User: How does a nanobody grip a site where greasy helix faces and flexible-looking loops sit beside lysine and arginine? The target is a KfrA N-terminal DNA-binding domain-containing protein from Myxococcota, possibly just one domain of it.

The target sequence: MNQDPVTLVAALRNVIEDTGRDFSSMPFFVRPMVRGGFAKRTGQSLEDWQRLASALLSEVKPDTGPAPVRERHPRLREQLEQLAENYRTAPERASKGMGALAGTLQRVQENSRRREEAVRALISWLG

The starting nanobody: DVQLQESGGGSVQAGGSLTLSCTASGLVSRINLMGWYRQAPGKERELIATISNKLFAIYKDSVQGRFIITRDNTGDNTKSTVTLQMNRLKPEDTAVYYCNTWIKATNKQTWGQGTRVTVSS

Modelled complex:
Amino acid sequence: MNQDPVTLVAALRNVIEDTGRDFSSMPFFVRPMVRGGFAKRTGQSLEDWQRLASALLSEVKPDTGPAPVRERHPRLREQLEQLAENYRTAPERASKGMGALAGTLQRVQENSRRREEAVRALISWLG
Amino acid sequence: DVQLQESGGGSVQAGGSLTLSCTASGLVSRINLMGWYRQAPGKERELIATISNKLFAIYKDSVQGRFIITRDNTGDNTKSTVTLQMNRLKPEDTAVYYCNTWIKATNKQTWGQGTRVTVSS
């Protein structure tokens, strides 16, 4: 696994931005429900995740070790675990809709797997 | 225009199940989302489940895993039906449930009259 923290944090930011795009593609009256669910499952709002990812990206350099990051962000590992779990369980939530198209479910599964993997790579680096 | 006819509902004891049904007629081929809101006494109406014309469903977390929304996109283009199977009901699910449809092209929502669901302890 590449241990470059800049690449790992950039991947986290991209995952959060992708999630934001998914929510923004929904009608305005659906957005509170999906944003609320995301916040409940991950422990903080999408906007808070965006701020955290931006802060991390401004703080890390290619040679930054994980210990300073853990000290500055003492809840980060717990937060990332909740985020990874949110993506791991997303296909189960989609499949319980009874009638989801096979192609749509496959796309949700692939995107969720990709997002979970990016988050877990950062967790592994953080230690 | 879209016209909605709701059915189902009633009273059950906690742990029980109910199925709500909502049939849309009129401009049904243009409906992008169908779903349910609910309003408990003294609370604001909240969206609890919605399903797209591509049959992708989204649930409020408090009902995820207990409620199942399905939508029938088969048959002719004069009717479309959405159902909500509600399992493992809790007293907190007591509310009036409203069927809702949304047409993206006109940004128009249409509402059912509401169906009372009572869950006793």
């Amino acid at each position: 696994m590449n241990q470059d923290p800049v690449t790992l944090v950039a991947a986290l930011r991209n995952v959060i931005e992708d999630t934001g795009r998914d929510f923004s593609s929904m009608p305005f009256f659906v957005r509170p429900m999906v944003r609320g669910g995301f916040a409940k499952r991950t422990g903080q709002s999408l906007e808070d995740w965006q701020r955290l990812a931006s802060a991390l990206l401004s703080e890390v350099k290619p040679d930054t070790g994980p210990a300073p990051v853990r000290e500055r962000h003492p809840r980060l590992r717990e937060q990332l675990e909740q985020l990874a779990e949110n993506y791991r369980t997303a296909p189960e939530r989609a499949s319980k809709g009874m009638g989801a198209l096979a192609g749509t479910l496959q796309r949700v599964q692939e995107n969720s797997r990709r997002r979970e993997e990016a988050v877990r790579a950062l967790i592994s680096w953080l230690g | 225009d879209v016209q909605l006819q709701e059915s189902g509902g009633g009273s059950v004891q906690a742990g029980g199940s109910l199925t709500l049904s909502c049939t849309a007629s009129g401009l049904v081929s243009r409906i992008n989302l169908m779903g349910w809101y609910r309003q408990a006494p003294g609370k604001e109406r909240e969206l609890i489940a919605t399903i797209s014309n591509k049959l992708f469903a989204i649930y409020k977390d408090s009902v995820q895993g207990r409620f199942i929304i399905t939508r029938d996109n088969t048959g002719d283009n004069t009717k479309s039906t959405v159902t909500l199977q509600m399992n493992r009901l809790k007293p907190e699910d007591t509310a009036v449930y409203y069927c809702n449809t949304w047409i993206k092209a006109t940004n128009k929502q249409t509402w059912g009259q509401g169906t009372r669901v009572t869950v006793s302890s």

Advisor: It has to cover nonpolar surface without crowding it or burying unpaired polar groups. All the structures and changes in binding here come from computation, not experiment. Numbering runs sequentially along each chain rather than by an antibody scheme. Each replacement is in the nanobody, and each mutant is compared with the template, the best design so far.

User: What does Trp102Thr do, in CDR3?

Advisor: Trp102 rests against the target's Pro27 and Phe29. The replacement is expected to hurt, and the mutant has no reliable docking position. Threonine is probably too small to cover those two rings as the broad indole does.

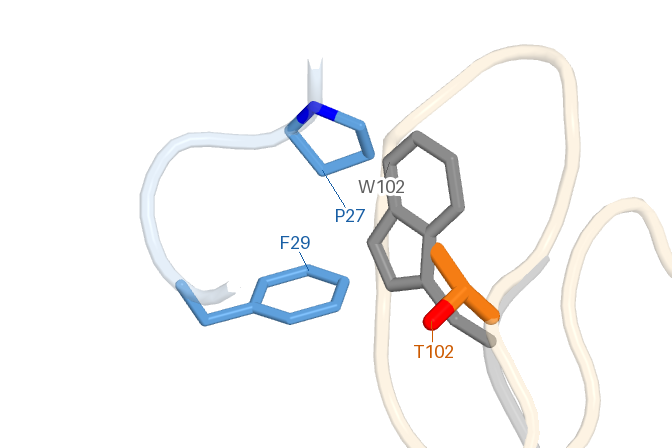
Trp102Thr beside target Pro27 and Phe29, with the old side chain gray, the new one orange and the target's residues blue. The close-ups each come from a single predicted structure, whose polar contacts are dashed; a bond that most other predictions lack is treated as absent in the text.

User: And Phe56Thr, in CDR2?

Advisor: Phe56 lies on target Thr104 and Val108. Predicted affinity stays about the same, so the template is kept. Threonine only grazes Thr104, which suggests that the ring's packing contributes little in this setting.

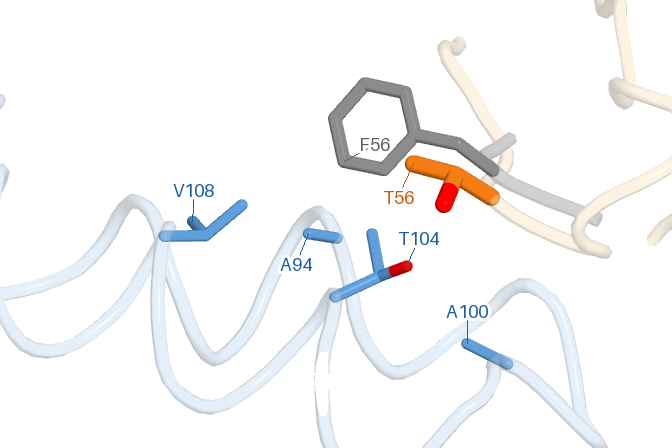
Phe56Thr with target Ala94, Ala100, Thr104 and Val108.

User: What about Asn107Trp?

Advisor: Asn107, in CDR3, makes no lasting contact with the target. The mutant is expected to be a weaker binder, and its placement is uncertain. With no contact to lose, the cause is unclear, though the large ring might disturb the loop.

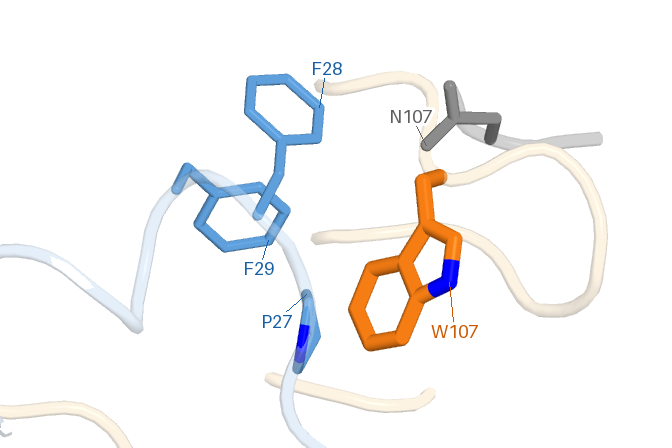
Asn107Trp laid onto the template's pose, with target Pro27, Phe28 and Phe29.

User: How does Ile51Gln + Lys54Val fare?

Advisor: In CDR2, Ile51 just brushes target Gly97, and Lys54 has no steady partner. Predicted affinity decreases, and no dependable complex emerges. Glutamine may support the loop less well than a hydrophobic residue, but the two effects cannot be separated.

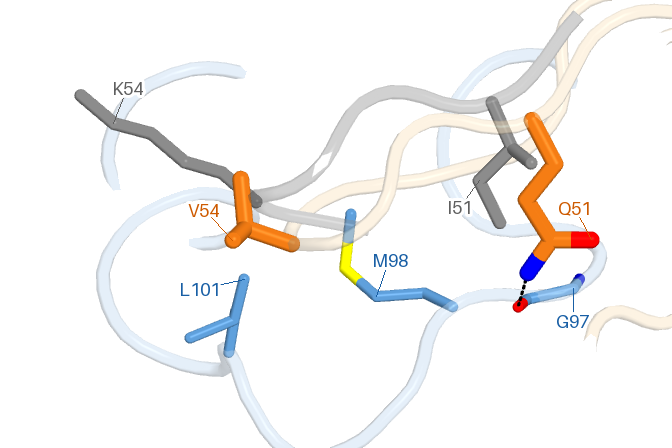
Ile51Gln + Lys54Val with target Gly97, Met98 and Leu101.

User: What happens with Ala57Leu?

Advisor: Ala57 sits in CDR2 against Gly97, in a target loop. Leucine is expected to hurt, and the model cannot settle on a binding geometry. Glycine lets a partner come close to the backbone, so a projecting, branched side chain may hold the loops apart.

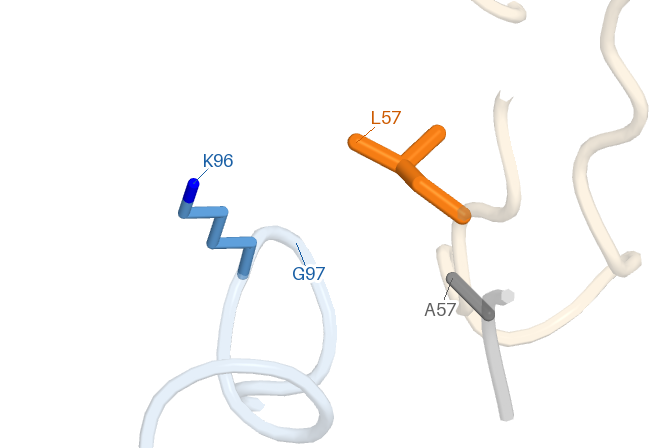
Ala57Leu with target Lys96 and Gly97.

User: And Tyr59Glu?

Advisor: Tyr59, also in CDR2, hydrogen-bonds to the backbone of target Lys96. A weaker binder is expected, with no trustworthy pose. Basic target residues lie nearby, but glutamate probably cannot reproduce the tyrosine's reach and hydrogen-bonding geometry.

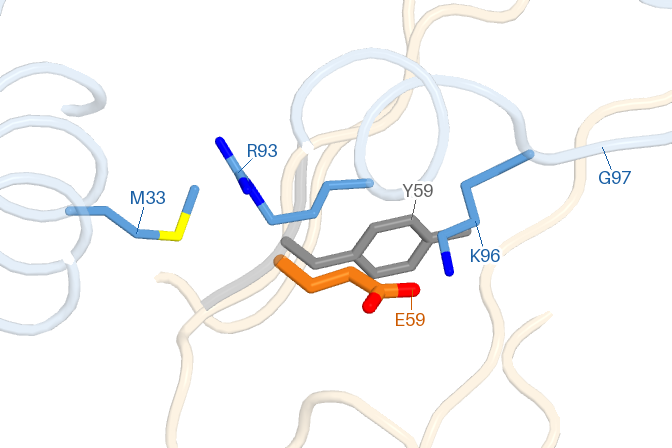
Tyr59Glu with target Met33, Arg93, Lys96 and Gly97.

User: What does Ile58Tyr do?

Advisor: Ile58, in CDR2, nestles among the target's Met26, Met33 and Val34. Predicted affinity decreases, and the docking becomes unreliable. This hydrophobic patch may lack room for a long, rigid ring.

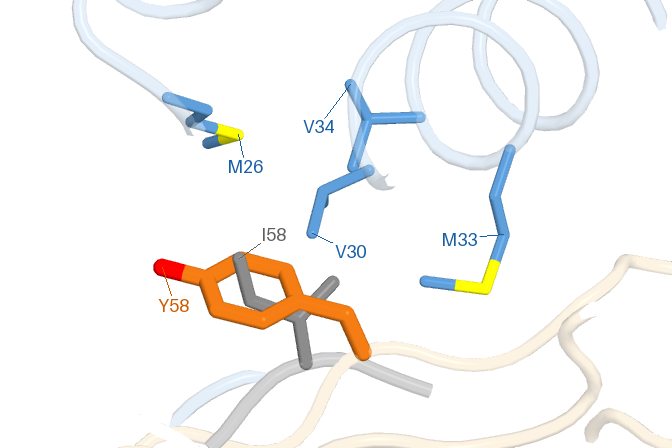
Ile58Tyr with target Met26, Val30, Met33 and Val34.

User: How about Lys54Ala + Ile58Gln?

Advisor: The pair replaces the unengaged lysine and that same packed isoleucine. It is expected to make little difference, and the template stands. Ala54 skims target Leu101, while Gln58 lightly touches Met26, Met33, Val34 and Ala94. The nanobody's Leu33 loses its contact with target Pro27. A flexible, neutral side chain may be tolerable at 58, although Ala54 could be masking a cost.

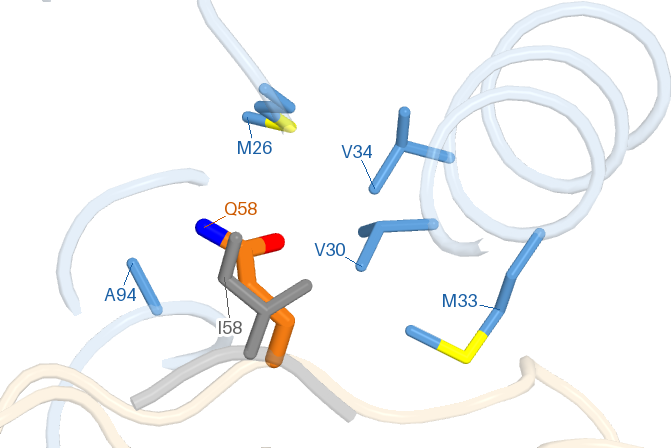
Ile58Gln, from the double mutant, with target Met26, Val30, Met33, Val34 and Ala94.

User: What of Thr50Tyr?

Advisor: Thr50, at the start of CDR2, makes glancing contact with target Met33. The replacement is expected to hurt, leaving the nanobody's position in doubt. Tyrosine may crowd a methionine that the nanobody's Leu47, Ile58 and Lys60 already surround.

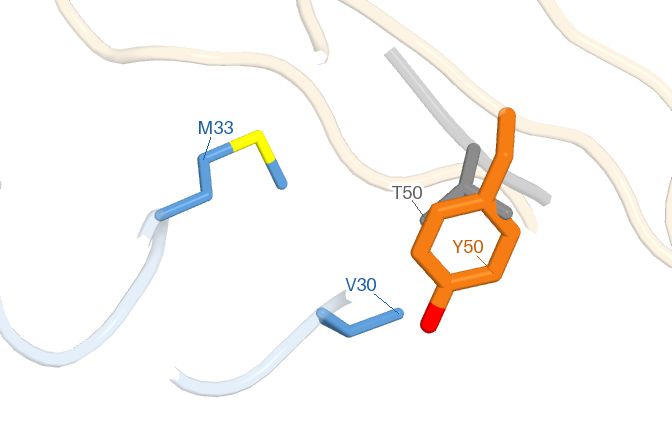
Thr50Tyr with target Val30 and Met33.

User: And Lys54Trp alone?

Advisor: Lys54 has no stable hold on the target. This mutant is expected to be a weaker binder, and it yields no convincing complex. The contacts do not explain why, but added hydrophobic bulk is evidently no guarantee of packing.

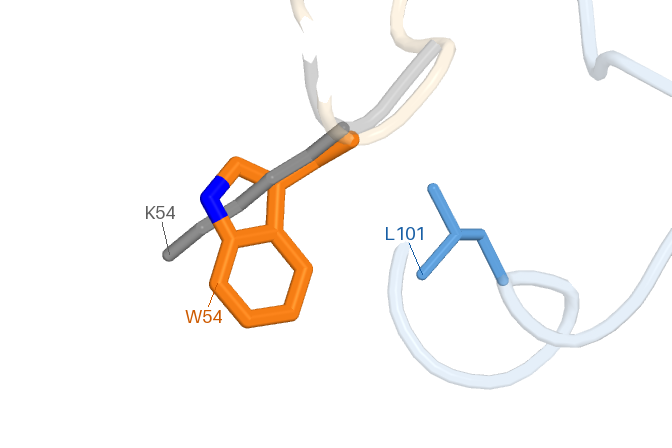
Lys54Trp with target Leu101.

User: What about Ile51Trp + Ile58Tyr?

Advisor: Ile51 grazes target Gly97, and Ile58 meets Met26, Met33 and Val34. Predicted affinity decreases, again without a credible pose. Ile58Tyr is unfavorable alone, so crowding there could be enough. Trp51 does not rescue it, and its own effect is unknown.

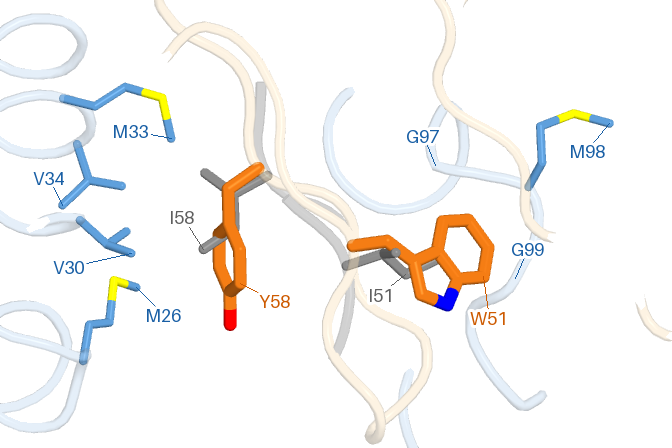
Ile51Trp + Ile58Tyr with target Met26, Val30, Met33, Val34, Gly97, Met98 and Gly99.

User: How does Ala57Pro fare?

Advisor: The alanine packs only against target Gly97. Proline is expected to help, and this mutant becomes the template. Pro57 contacts Ala94 and Met98 as well as Gly97. The nanobody's Leu55 moves from target Gly99 to Leu101, and Phe56 leaves Thr104. Unlike leucine, proline holds its carbons close to the backbone, so it probably adds packing without wedging the loops apart. It may also stiffen CDR2.

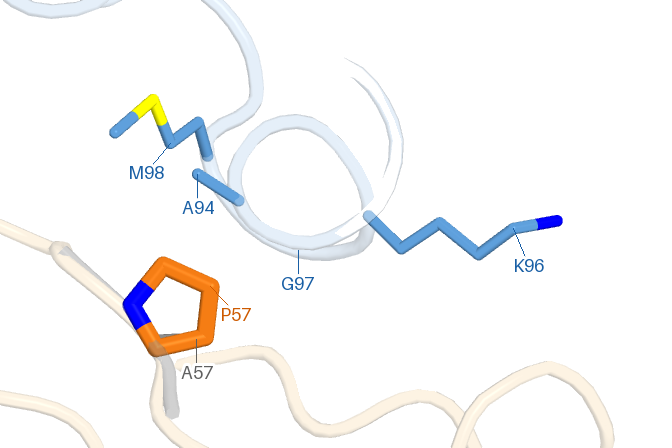
Ala57Pro with target Ala94, Lys96, Gly97 and Met98.

User: On that template, what does Phe56Tyr do?

Advisor: Phe56 now lies against target Ala94, Met98 and Val108. Predicted affinity increases, so Tyr56 is carried forward. It keeps those contacts and adds Thr104. The nanobody's Leu55 trades target Leu101 for packing and a backbone-to-backbone hydrogen bond with Gly99. Asp61 gains target Lys40, while Ile58 loses Val34. No hydrogen bond appears for the new hydroxyl, so the benefit may lie in how the loop seats. Since threonine is tolerated in the starting design, the ring's value may depend on its neighbors.

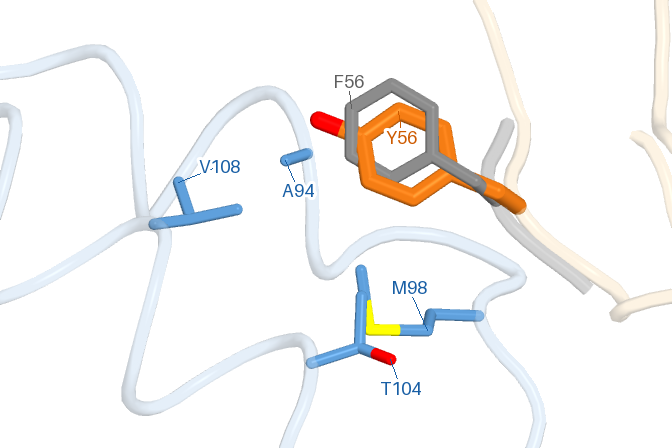
Phe56Tyr with target Ala94, Met98, Thr104 and Val108.

User: And Leu33Tyr + Ile58Leu?

Advisor: Leu33, in CDR1, touches target Phe29, and Ile58 touches Met26 and Met33. The mutant is expected to be a stronger binder, and both replacements enter the template. Tyr33 rests on target Pro27, and Leu58 on Met26 and Val34. The nanobody's Leu55 also picks up Leu101, and Pro57 picks up Ala94. Aromatic rings pair well with proline, and leucine's branching may suit the hydrophobic patch, but neither can be credited alone.

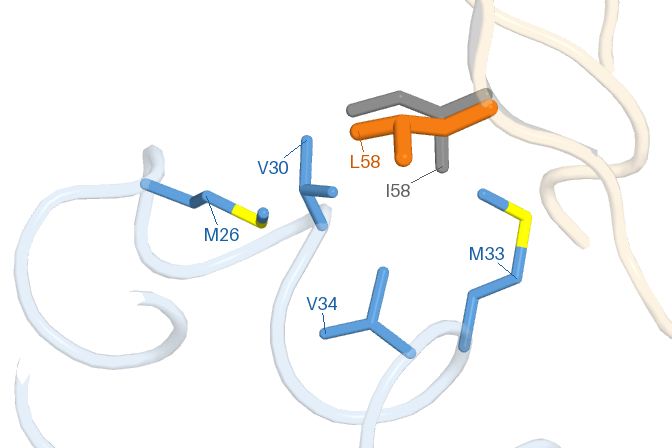
Ile58Leu, from the double mutant, with target Met26, Val30, Met33 and Val34.

User: What happens with Leu58Asp?

Advisor: Leu58 is tucked against target Met26 and Val34. Predicted affinity decreases sharply, and no believable docking remains. Burying a carboxylate among nonpolar side chains strips away its water with nothing in return, a cost that neutral glutamine would feel much less.

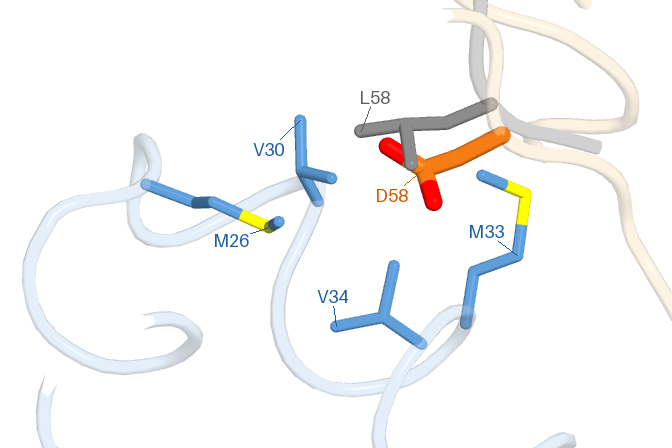
Leu58Asp with target Met26, Val30, Met33 and Val34.

User: How about Pro57Trp?

Advisor: Pro57 fits against target Ala94, Gly97 and Met98. Tryptophan is expected to hurt badly. It hydrogen-bonds to the Gly97 backbone and contacts Gly97, Met98 and Gly99, but the nanobody shifts. Leu55 loses its hydrogen bond to target Gly99 and its packing on Gly99 and Leu101. As with leucine here, bulk is the likely problem: the new contacts seem to come at a neighbor's expense.

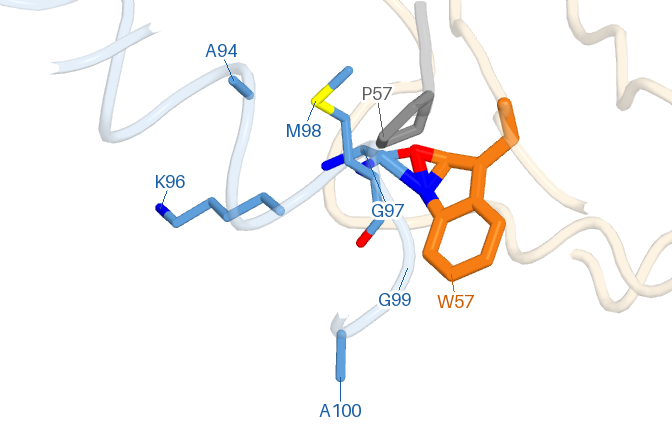
Pro57Trp with target Ala94, Lys96, Gly97, Met98, Gly99 and Ala100.

User: What does Lys54Arg + Tyr56Gly do?

Advisor: Lys54 now brushes target Leu101 and Thr104, while Tyr56 covers Ala94, Met98 and Val108. A weaker binder is expected. Arg54 hydrogen-bonds to target Ser25, and Gly56 only skims Met98, Leu101 and Thr104. The nanobody's Leu55 gives up its hydrogen bond and its packing at Gly99 and Leu101, moving to Met26. Tyr33 gains target Val30, and Ile68 gains Lys96. Removing the ring may unseat CDR2, though the arginine could equally be pulling it away.

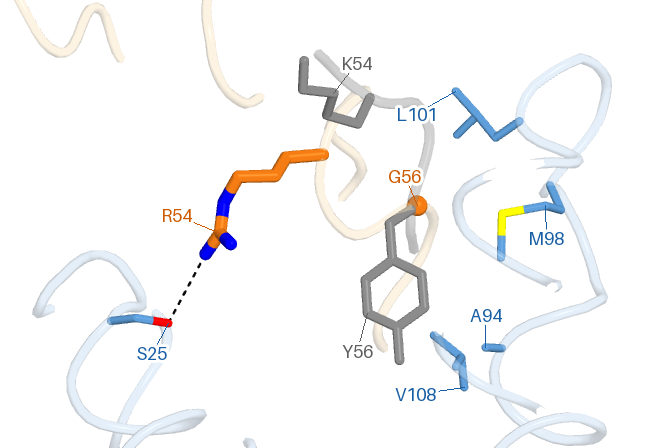
Lys54Arg + Tyr56Gly with target Ser25, Ala94, Met98, Leu101 and Val108.

User: And Leu55Gly?

Advisor: Leu55, in CDR2, packs against target Gly99 and Leu101 and shares a backbone hydrogen bond with Gly99. The replacement is expected to help, making this mutant the template. Gly55 has only faint contacts with Gly97, Met98, Gly99 and Leu101, and Pro57 loses target Ala94. These contacts do not account for the gain. Glycine may relieve strain in the CDR2 turn.

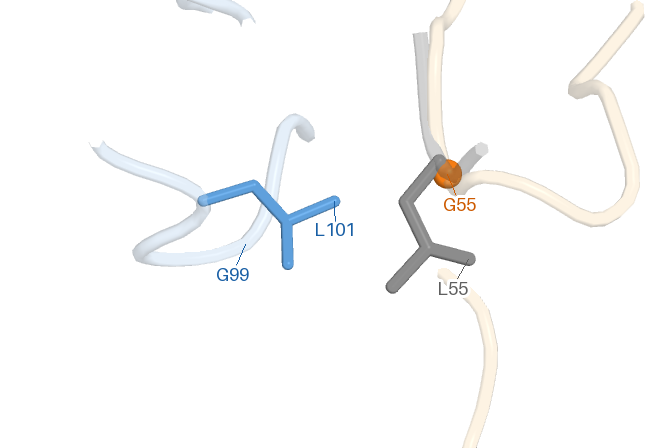
Leu55Gly with target Gly99 and Leu101.

User: Which design comes out best overall?

Advisor: The one carrying Leu33Tyr + Leu55Gly + Phe56Tyr + Ala57Pro + Ile58Leu. It is expected to be a much stronger binder than the starting nanobody, although its modelled interface is only moderately certain.

Its sequence: DVQLQESGGGSVQAGGSLTLSCTASGLVSRINYMGWYRQAPGKERELIATISNKGYPLYKDSVQGRFIITRDNTGDNTKSTVTLQMNRLKPEDTAVYYCNTWIKATNKQTWGQGTRVTVSS

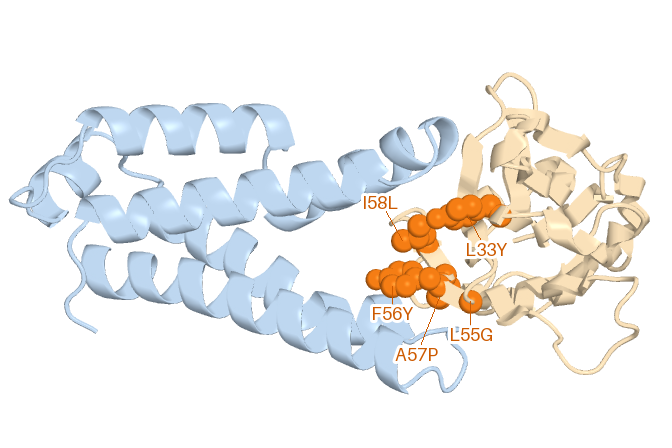
The whole final complex, with the target pale blue, the nanobody pale orange and the side chains that differ from the start as orange spheres.

User: So what does this target want from a binder?

Advisor: The predictions favor a closely fitted CDR2. That means compact proline at 57 against target Gly97 and Met98, tyrosine at 56 over Ala94, Met98 and Val108, and tyrosine at 59 bonding to the Lys96 backbone. Position 58 suits a medium-sized, uncharged side chain against Met26 and Val34, and 55 does better with glycine than with leucine.

They also favor tryptophan at 102 over target Pro27 and Phe29. Tyr33 joins it on Pro27, though its benefit is only seen together with Leu58.

The framework supplies further contacts, none tested by replacement. Leu47 covers target Phe29, Val30 and Met33, while Lys60 meets Met33, Gln64 meets Arg93 and Thr70 meets Gly97. Asp61 lies against Gly37 and Lys40 and forms a salt bridge with Arg41.

The predictions argue against large aromatics at 50, 54, 57, 58 and 107, leucine at 57, acidic residues at 58 or 59, and shrinking Trp102. Above all, they disfavor charge in the hydrophobic patch and bulk against the target's glycine-rich loop.